# Shaping an antibody Fv against a RusA family nuclease

The target is a RusA family crossover junction endodeoxyribonuclease from Pseudomonadota.

Target sequence: MIILPHPVSANRYWRTFRNRTVRSAEANQYRKDAQFAFLLAKGQKHAGPVRVSIQFHPRTNKDGSASKMRLDIDNVIKVALDALNGLAYEDDKQIVAVSAELAGPVPHGGLTVTVEAA

Starting antibody Fv, numbered sequentially along each chain: VH: QVQLVQSGGGVVQPRRSLRLSCAASGFTFSSYTFHWVRQAPGKGLEWVAVINVDGDLTYYADSVKGRFTVSRDNSKNTLYLQMNSLRAEDTSVYYCARADDLYDSSGRVVGVAATWGQGTLVTVSS VL: QPVLTQPPSASGSPGQRVTISCSGSSSDIGRYYINWYQQLPGTAPKLLIYSNNQRPSGVPDRFSGSKSGTSASLAISGLQSEDEAVYYCAALIFFFGQAVVFGGGTKLTVL

Modelled complex:
Amino acid sequence: MIILPHPVSANRYWRTFRNRTVRSAEANQYRKDAQFAFLLAKGQKHAGPVRVSIQFHPRTNKDGSASKMRLDIDNVIKVALDALNGLAYEDDKQIVAVSAELAGPVPHGGLTVTVEAA
Amino acid sequence: QVQLVQSGGGVVQPRRSLRLSCAASGFTFSSYTFHWVRQAPGKGLEWVAVINVDGDLTYYADSVKGRFTVSRDNSKNTLYLQMNSLRAEDTSVYYCARADDLYDSSGRVVGVAATWGQGTLVTVSS
Amino acid sequence: QPVLTQPPSASGSPGQRVTISCSGSSSDIGRYYINWYQQLPGTAPKLLIYSNNQRPSGVPDRFSGSKSGTSASLAISGLQSEDEAVYYCAALIFFFGQAVVFGGGTKLTVL
């Protein structure tokens, strides 16, 4: 189980450069943070097929309610899987199943990710 | 015997610098991540910094970011904390701690700050 | 940012059972593995409990931990005079400005 920061929106995560999709500066920082979270969690790098489960926690407003910020769950999936690429698996082609769900809010938001052998 | 032996503390004036050392023995130093944790007199524990096995990834508490630098020399089995621009609120006992590899109830490895140095006092006063 | 809240003090007589609570700033403390540390006067913290309820080797079984969806607890049964110490809960959290969060500590007095 790996706890990641609140994801960067997909619109800020990737940029176009010379007809290629590249990671933004914010994406590179998010991947550094993911690398540390993976290290602290003693994450396992898998050589074979994996299943990935994602829980998206919105930010908590000051009144304790969930933030109304709208991140599409498919964009959350794309960011989460990219952040763990090269950490939990070498290649996202190893991923044979993905599940994602909206979970309860937490301070500063975040992701809870589980990667298991398939 | 696994040991972390700390040195480099003392009394220092505000805006000056100190370097703390944490010398390791009895284990493979380069296999472990390390934390720095501090405790102001009469106060609770406060996390300061963490460094990965290679020393190329570091993370800091907001209260020290930009002023403190954690580093390691794996050839000397020594962890360092460089403390610059010291303030009165930095007065604390500073601990180094190894993230031990322990097993949870599912048999998965977790990293836990479980091996601690003896602590070193830093007093910042004019 | 997560805050772990502990009572500032607790007390008990020798042989009794004492519990020390640890509450998160959000209702979802279930995301975190909770560790417990004992700190005797003038010494470094000692790990008592990790991953909510696991005891490291060398820690007596009269120390136990538990976690529910709203809080974590450290229980000390058969209270002894040498248990007089400050007890901290801690969580590994990766977010703004912290990788580890400590509770404020609970000073346990043995009467």
């Amino acid at each position: 189980m790996i706890i990641l920061p609140h994801p960067v929106s997909a619109n800020r995560y990737w940029r176009t450069f010379r007809n290629r999709t590249v990671r933004s500066a914010e994406a590179n920082q998010y991947r550094k943070d993911a690398q540390f979270a993976f290290l602290l969690a003693k994450g396992q790098k898998h050589a074979g097929p994996v299943r990935v489960s994602i829980q998206f926690h919105p930010r908590t407003n000051k009144d304790g309610s969930a933030s109304k910020m709208r991140l599409d769950i498919d964009n959350v999936i794309k960011v989460a899987l990219d952040a763990l690429n090269g950490l939990a698996y070498e290649d996202d082609k190893q991923i044979v199943a993905v599940s994602a769900e909206l979970a309860g809010p937490v301070p500063h938001g975040g992701l809870t990710v589980t990667v298991e052998a398939a | 015997q696994v040991q972390l032996v700390q040195s480099g503390g003392g009394v220092v004036q505000p805006r000056r610098s100190l370097r703390l050392s944490c010398a390791a023995s009895g284990f493979t130093f380069s296999s472990y991540t390390f934390h720095w944790v501090r405790q102001a007199p009469g106060k609770g524990l406060e996390w300061v910094a963490v460094i990965n096995v290679d020393g190329d990834l570091t993370y800091y508490a907001d209260s020290v970011k930009g002023r403190f630098t954690v580093s390691r020399d794996n050839s000397k089995n020594t962890l360092y904390l460089q403390m610059n621009s010291l303030r009165a609120e930095d007065t604390s006992v500073y601990y180094c701690a190894r993230a031990d590899d322990l097993y949870d109830s599912s048999g998965r490895v977790v990293g836990v700050a479980a091996t601690w140095g003896q602590g070193t006092l830093v007093t910042v006063s004019s | 940012q997560p805050v772990l809240t502990q009572p500032p003090s607790a007390s008990g007589s020798p042989g009794q059972r004492v519990t020390i609570s640890c509450s998160g700033s959000s209702s979802d403390i279930g995301r975190y593995y909770i560790n417990w540390y004992q700190q005797l006067p003038g010494t470094a913290p000692k790990l008592l409990i990790y991953s909510n309820n696991q005891r490291p080797s060398g820690v007596p079984d009269r120390f136990s931990g538990s976690k529910s969806g709203t809080s974590a607890s450290l229980a000390i049964s058969g209270l002894q005079s040498e248990d007089e110490a400050v007890y901290y809960c801690a969580a590994l959290i990766f977010f703004f400005g912290q990788a580890v969060v400590f509770g404020g500590g609970t000073k346990l007095t043995v009467l």

Every structure described here, and every gain, loss or lack of change in binding, is computed rather than measured.

## The helical face and the light-chain contacts

What happens when heavy-chain Leu57 to Met is paired with heavy-chain Tyr59 to Lys? Both original residues rest against Phe36 on a target helix, and the leucine also meets target Gln35. The variant is predicted to weaken binding, so the starting design remains the incumbent, the best design so far. The variant cannot be placed reliably on the target. Two flexible side chains may cradle a phenyl ring less well than a leucine and an aromatic ring do, though either substitution could be responsible.

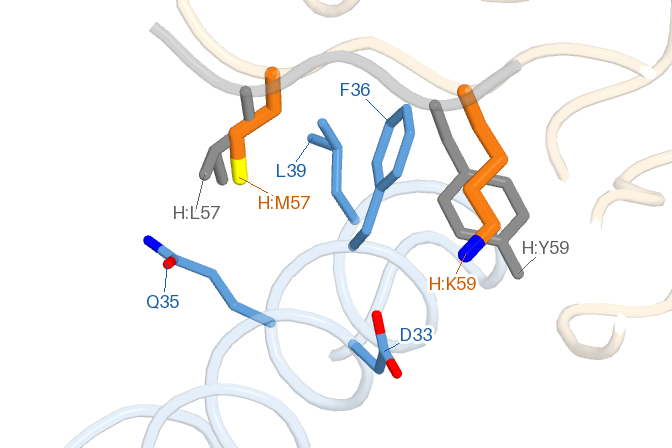
Heavy-chain Leu57 to Met and Tyr59 to Lys, with old side chains in gray, new ones in orange, and target Asp33, Gln35, Phe36 and Leu39 in blue. Only one of the repeated predictions is pictured each time, with dashes for its possible hydrogen bonds; a bond that most other predictions lack is treated as absent in the text.

How does heavy-chain Arg108 to Leu fare alongside light-chain Leu92 to Met? The arginine has no lasting contact with the target, while Leu92 lies against target Leu40. This pair is predicted to weaken binding greatly and is dropped. No dependable model of the complex emerges. A disturbed fit between the two leucines is one possible cause, but the arginine could also matter indirectly.

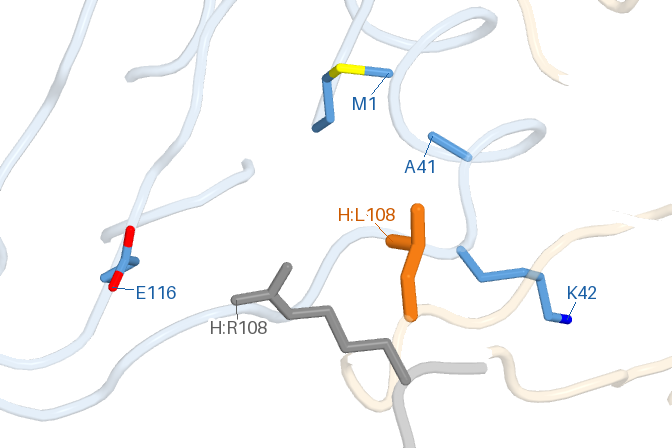
Heavy-chain Arg108 to Leu, overlaid on the incumbent's pose near target Met1, Ala41, Lys42 and Glu116.

What about heavy-chain Asn52 to Val and Arg108 to Ala, together with light-chain Arg31 to Ser? Asn52 grazes target Phe36 and Leu39, Arg108 has no regular partner, and Arg31 leans on target His57 and Val106. Predicted binding is essentially unchanged, and the incumbent stays. Val52 settles against target Phe36 and Leu40, and heavy-chain Asp54 picks up target Leu39. Ala108 remains unengaged, while the short Ser31 only skims the surface around target His57. A gain on the helix may be offsetting a loss on the strands.

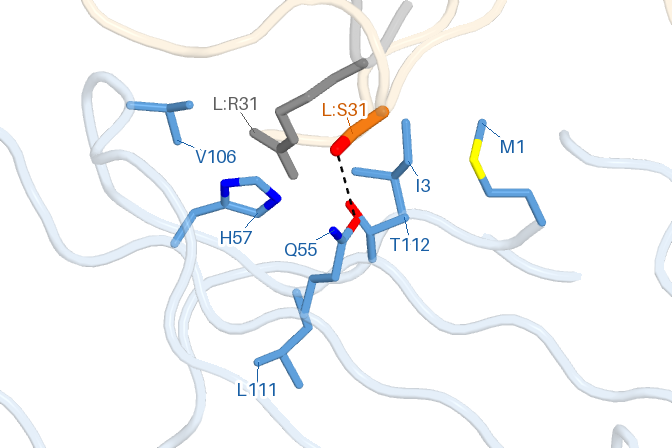
Light-chain Arg31 to Ser beside target residues including Met1, Ile3, His57, Val106 and Thr112.

What does light-chain Asp28 to Phe do alone? The aspartate makes only glancing contact with target Val106. The substitution is predicted to weaken binding and is not kept. With no trustworthy pose for the variant, the contacts offer no explanation.

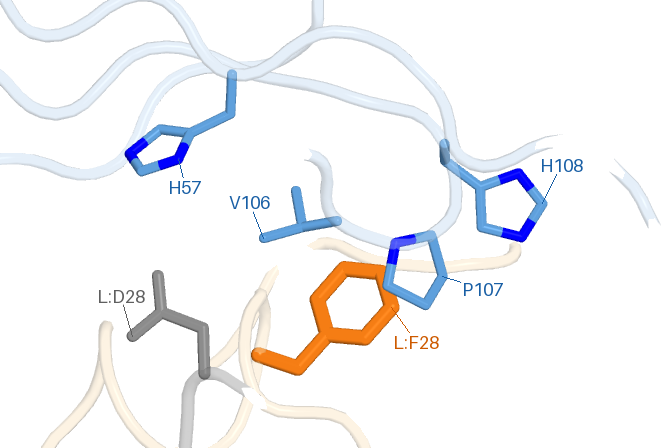
Light-chain Asp28 to Phe, overlaid on the incumbent's pose near target His57, Val106, Pro107 and His108.

Does a change as small as heavy-chain Leu57 to Ile register? The leucine sits against target Gln35 and Phe36. The isomer is predicted to weaken binding, leaving the incumbent in place. Its contacts are uncertain, but isoleucine branches closer to the backbone and may fit this patch less well. Methionine here was also part of a losing variant, which suggests that shape matters as well as hydrophobicity.

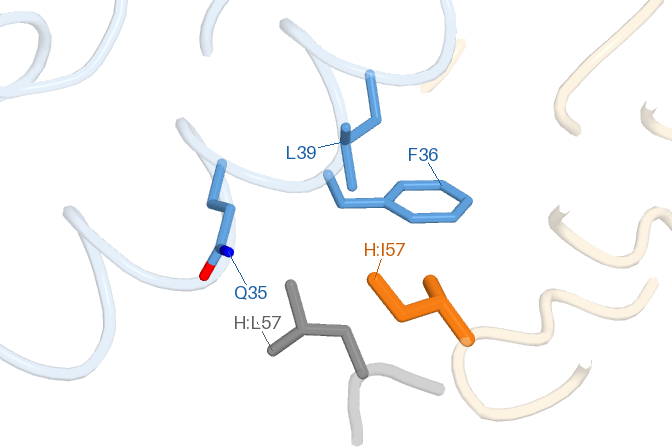
Heavy-chain Leu57 to Ile next to target Gln35, Phe36 and Leu39.

## Around target Leu39, Lys42 and Val106

What comes of heavy-chain Asn52 to Asp with heavy-chain Ala99 to Met? Asn52 brushes target Phe36 and Leu39, and Ala99 makes no consistent contact. Together they are predicted to strengthen binding, and this variant becomes the incumbent. Asp52 grazes target Leu39, Met99 just reaches target Leu39, Leu40 and Lys42, and light-chain Asp28 now sits more firmly on target Val106. The longer methionine may fill space at the end of the helix, although neither substitution is tested alone.

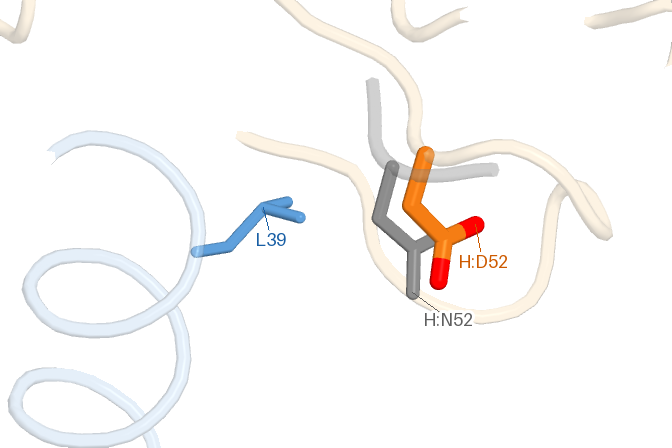
Heavy-chain Asn52 to Asp beside target Leu39.

How does light-chain Asp28 to Phe behave in this new setting, where the aspartate rests on target Val106? This time it is predicted to leave binding about the same, and it is not adopted. The ring finds no stable partner, while light-chain Phe94 gains contact with target Leu40. The effect of a substitution evidently can depend on the rest of the antibody.

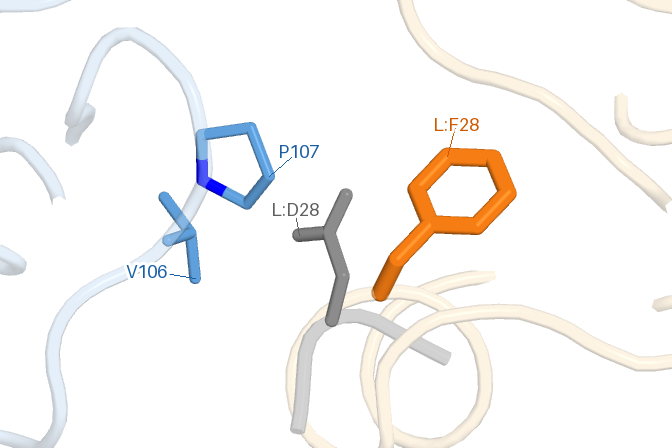
Light-chain Asp28 to Phe near target Val106 and Pro107.

What if heavy-chain Asp101 to Glu is combined with heavy-chain Gly111 to Ser? Asp101 forms a salt bridge with target Lys42, which Gly111 also lightly touches. The variant is predicted to weaken binding sharply and is discarded. Its placement is unresolved. Glutamate keeps the charge but may hold it too far out, and serine may crowd the site or restrict a backbone shape that glycine permits.

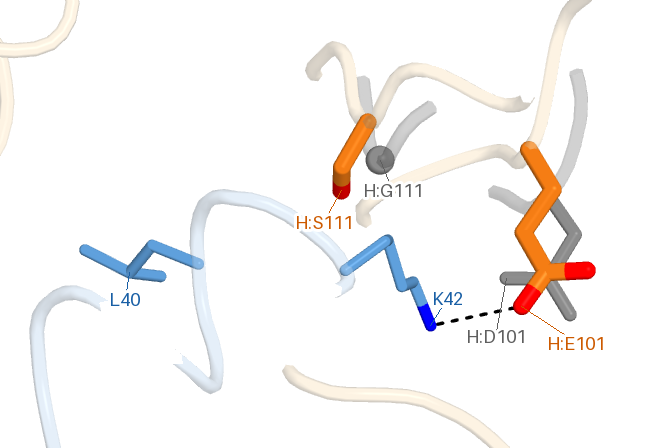
Heavy-chain Asp101 to Glu and Gly111 to Ser beside target Leu40 and Lys42.

And heavy-chain Asp101 to Leu with heavy-chain Val109 to Leu? Both original residues engage target Lys42, the aspartate through charge and the valine through packing. These substitutions are also predicted to weaken binding greatly, so the incumbent holds. There is no reliable pose to inspect, but leucine cannot form a salt bridge. Losing that pairing is a likely cause, perhaps compounded by extra bulk at position 109.

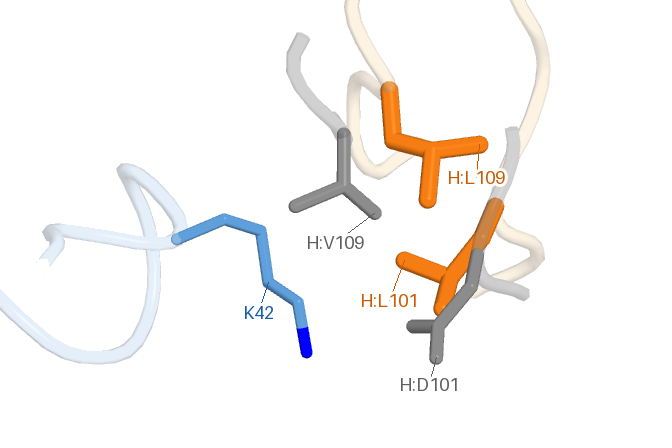
Heavy-chain Asp101 to Leu and Val109 to Leu around target Lys42.

## The residues surrounding target Phe36

What is the effect of heavy-chain Val50 to Thr and Tyr103 to Arg, plus light-chain Asp28 to Phe? Val50 contacts target Phe36, Tyr103 has no persistent partner, and Asp28 meets target Val106. The trio is predicted to strengthen binding, and all three pass into the new incumbent. Thr50, similar in shape to valine, keeps the Phe36 contact, while neither Arg103 nor Phe28 steadily engages the target. Since Phe28 alone was neutral in the same background, the gain probably involves at least one heavy-chain substitution, but the contacts do not show how.

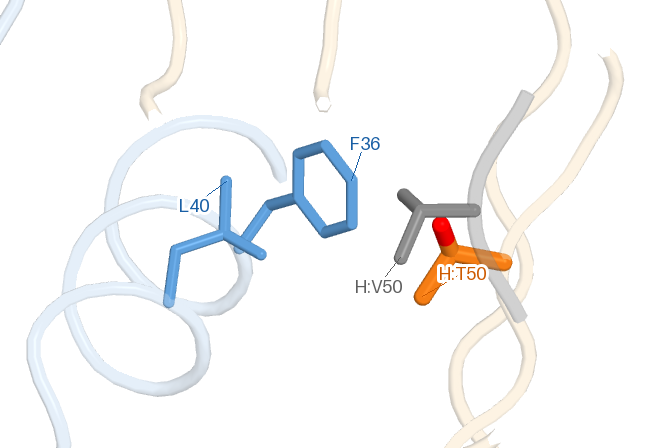
Heavy-chain Val50 to Thr next to target Phe36 and Leu40.

What follows from the reversal of heavy-chain Asp52 to Asn, made with light-chain Phe94 to Ala? In the incumbent, Asp52 lies against target Leu39, and Phe94 spans target Pro5, Asp33, Phe36 and Ala37. Little change in binding is predicted, and the incumbent is retained. Asn52 keeps Leu39, but Ala94 reaches only Phe36 and Ala37. In the heavy chain, Leu57 loses target Gln35 and Phe36, Trp47 gains Phe36, and Tyr59 trades its hydrogen bond to target Asp33 for one to the Phe36 backbone. This rearrangement may compensate for the missing ring.

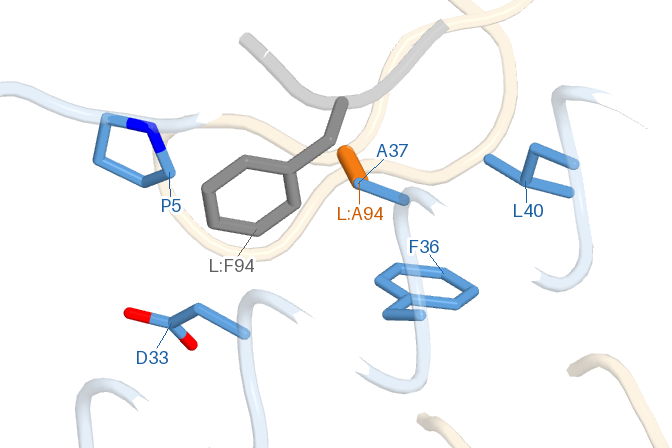
Light-chain Phe94 to Ala among target Pro5, Asp33, Phe36, Ala37 and Leu40.

How does the design respond to heavy-chain Tyr59 to Asn and Gly111 to Leu? The tyrosine lies along target Lys32 and Phe36 and hydrogen-bonds to target Asp33, while the glycine skims target Lys42. The pair is predicted to weaken binding severely and is set aside. The new contacts cannot be assigned. Asparagine is probably too short to replace the tyrosine's packing and hydrogen bond, and leucine may not fit where glycine did.

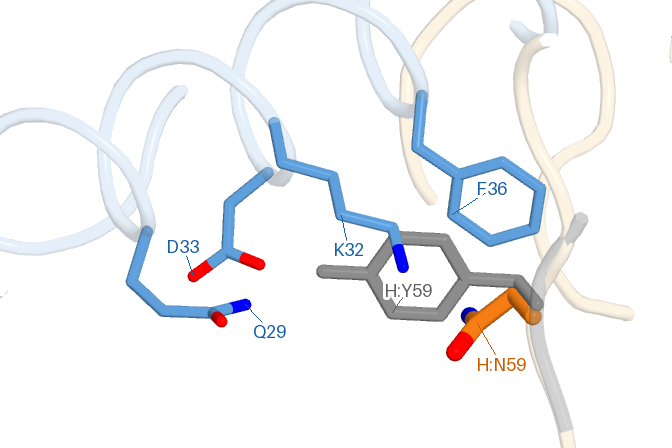
Heavy-chain Tyr59 to Asn, overlaid on the incumbent's pose near target Gln29, Lys32, Asp33 and Phe36.

## The light-chain loops and CDR-H3

What does light-chain Val100 to Leu do, at a CDR-L3 position with no sustained target contact? It is predicted to strengthen binding and joins the incumbent. The leucine makes no sustained contact either. As the only substitution, it earns the credit, but the contacts leave the reason open. It may help support the loop that carries light-chain Leu92, Phe94 and Phe96.

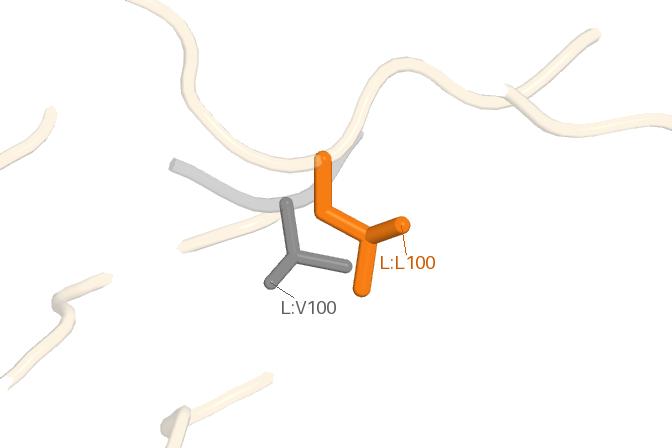
Light-chain Val100 to Leu, with no target residue close enough to be drawn.

What about two conservative substitutions, heavy-chain Val109 to Ile and light-chain Arg31 to Lys? Val109 now only brushes target Lys42, whereas Arg31 lies against target Ile3 and His57 and hydrogen-bonds to target His57 and Thr112. The variant is predicted to weaken binding by a wide margin and goes no further. Its pose is uncertain. Lysine lacks arginine's flat, hydrogen-bonding guanidinium group, yet serine here was tolerated in an earlier combination. The arginine may have become more important since then, or the larger residue at position 109 may be the problem.

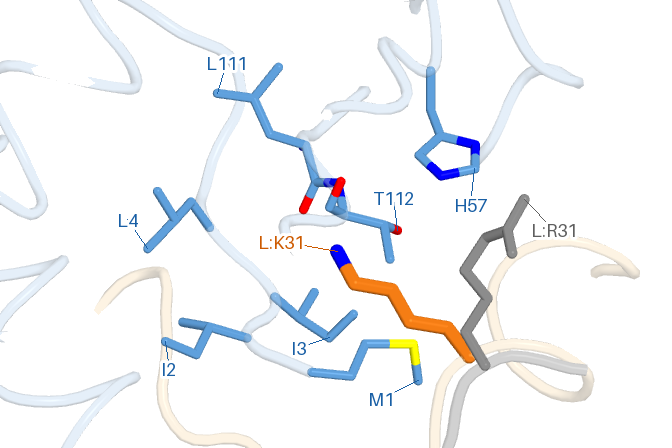
Light-chain Arg31 to Lys, overlaid on the incumbent's pose near target residues including Met1, Ile3, His57 and Thr112.

What happens with heavy-chain Leu102 to Phe and light-chain Tyr33 to Gly? Neither original residue regularly meets the target. The combination is predicted to strengthen binding, making it the incumbent. The new residues also lack steady contacts, but light-chain Phe28 now nestles against target Ile3, His57 and Val106, while light-chain Arg31 loses its hydrogen bond to target Thr112. Glycine might let CDR-L1 shift and bring the ring onto this largely nonpolar patch, though its effect cannot be separated from that of Phe102.

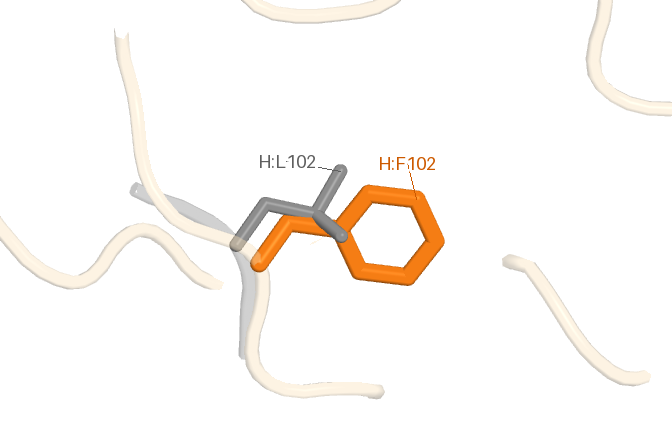
Heavy-chain Leu102 to Phe, with no target residue near enough to appear.

What does heavy-chain Gly111 to Thr do by itself? The glycine lies just within reach of target Lys42. This substitution is predicted to weaken binding drastically and is rejected. No credible pose results. Serine, leucine and threonine here have all accompanied large losses, and this variant isolates the position. The loop probably needs either glycine's small size or its backbone freedom.

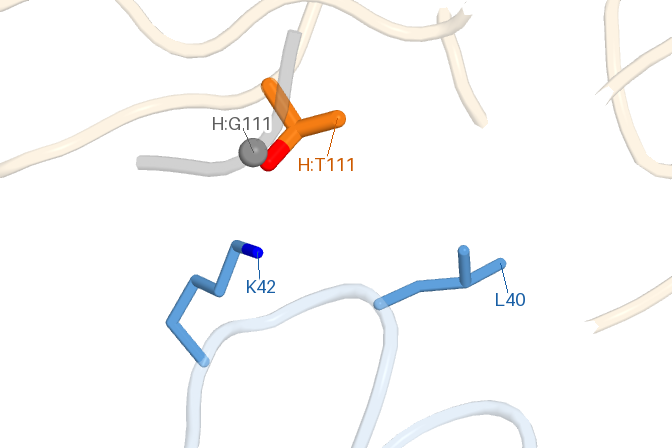
Heavy-chain Gly111 to Thr beside target Leu40 and Lys42.

## The whole interface

The best design overall carries heavy-chain Val50 to Thr, Asn52 to Asp, Ala99 to Met, Leu102 to Phe and Tyr103 to Arg, with light-chain Asp28 to Phe, Tyr33 to Gly and Val100 to Leu. Together they are predicted to strengthen binding greatly over the start, and the interface is modelled with confidence.

Final design: VH: QVQLVQSGGGVVQPRRSLRLSCAASGFTFSSYTFHWVRQAPGKGLEWVATIDVDGDLTYYADSVKGRFTVSRDNSKNTLYLQMNSLRAEDTSVYYCARMDDFRDSSGRVVGVAATWGQGTLVTVSS VL: QPVLTQPPSASGSPGQRVTISCSGSSSFIGRYGINWYQQLPGTAPKLLIYSNNQRPSGVPDRFSGSKSGTSASLAISGLQSEDEAVYYCAALIFFFGQALVFGGGTKLTVL

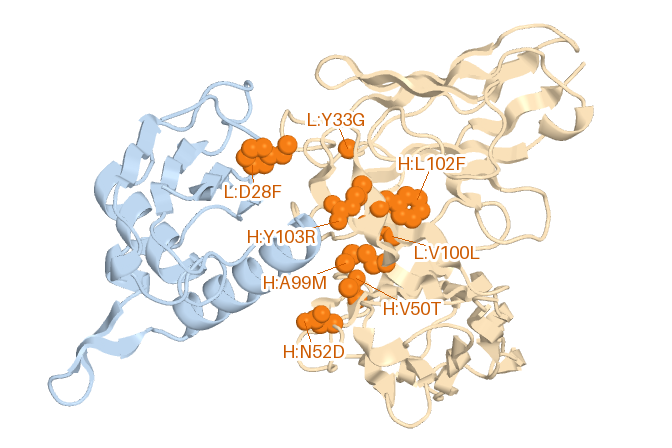
The final complex, with the target in pale blue, the antibody in pale orange, and side chains that differ from the start as orange spheres.

So what does this target want from a binder? On its helix, the predictions favor a close, largely hydrophobic fit around target Phe36, supplied by heavy-chain Thr50, Leu57 and Tyr59 and light-chain Phe94 and Ala99. Tyr59 adds hydrogen bonding to target Asp33, and light-chain Leu92 covers target Leu40. Leucine is preferred to isoleucine at heavy-chain 57, whereas heavy-chain 52 and light-chain 94 appear more forgiving in the combinations tried.

At target Lys42, the favored arrangement is a short acidic side chain at heavy-chain 101, a compact valine at 109 and glycine at 111. On the target's strands and neighboring loop, the models favor broad, flat light-chain side chains: Phe28 against target Ile3, His57 and Val106, Arg31 and Tyr32 against target Met1 and Ile3, and Phe96 against target His108. Phe28 takes up that position only after other substitutions are in place, and light-chain Leu100 shows that a residue without steady target contact can improve predicted binding.

The clearest thing the predictions advise against is adding a side chain at heavy-chain 111. Replacing heavy-chain Tyr59, Asp101 or Val109, or light-chain Leu92, also looks risky, as does lysine at light-chain 31, although those warnings come only from variants with paired substitutions.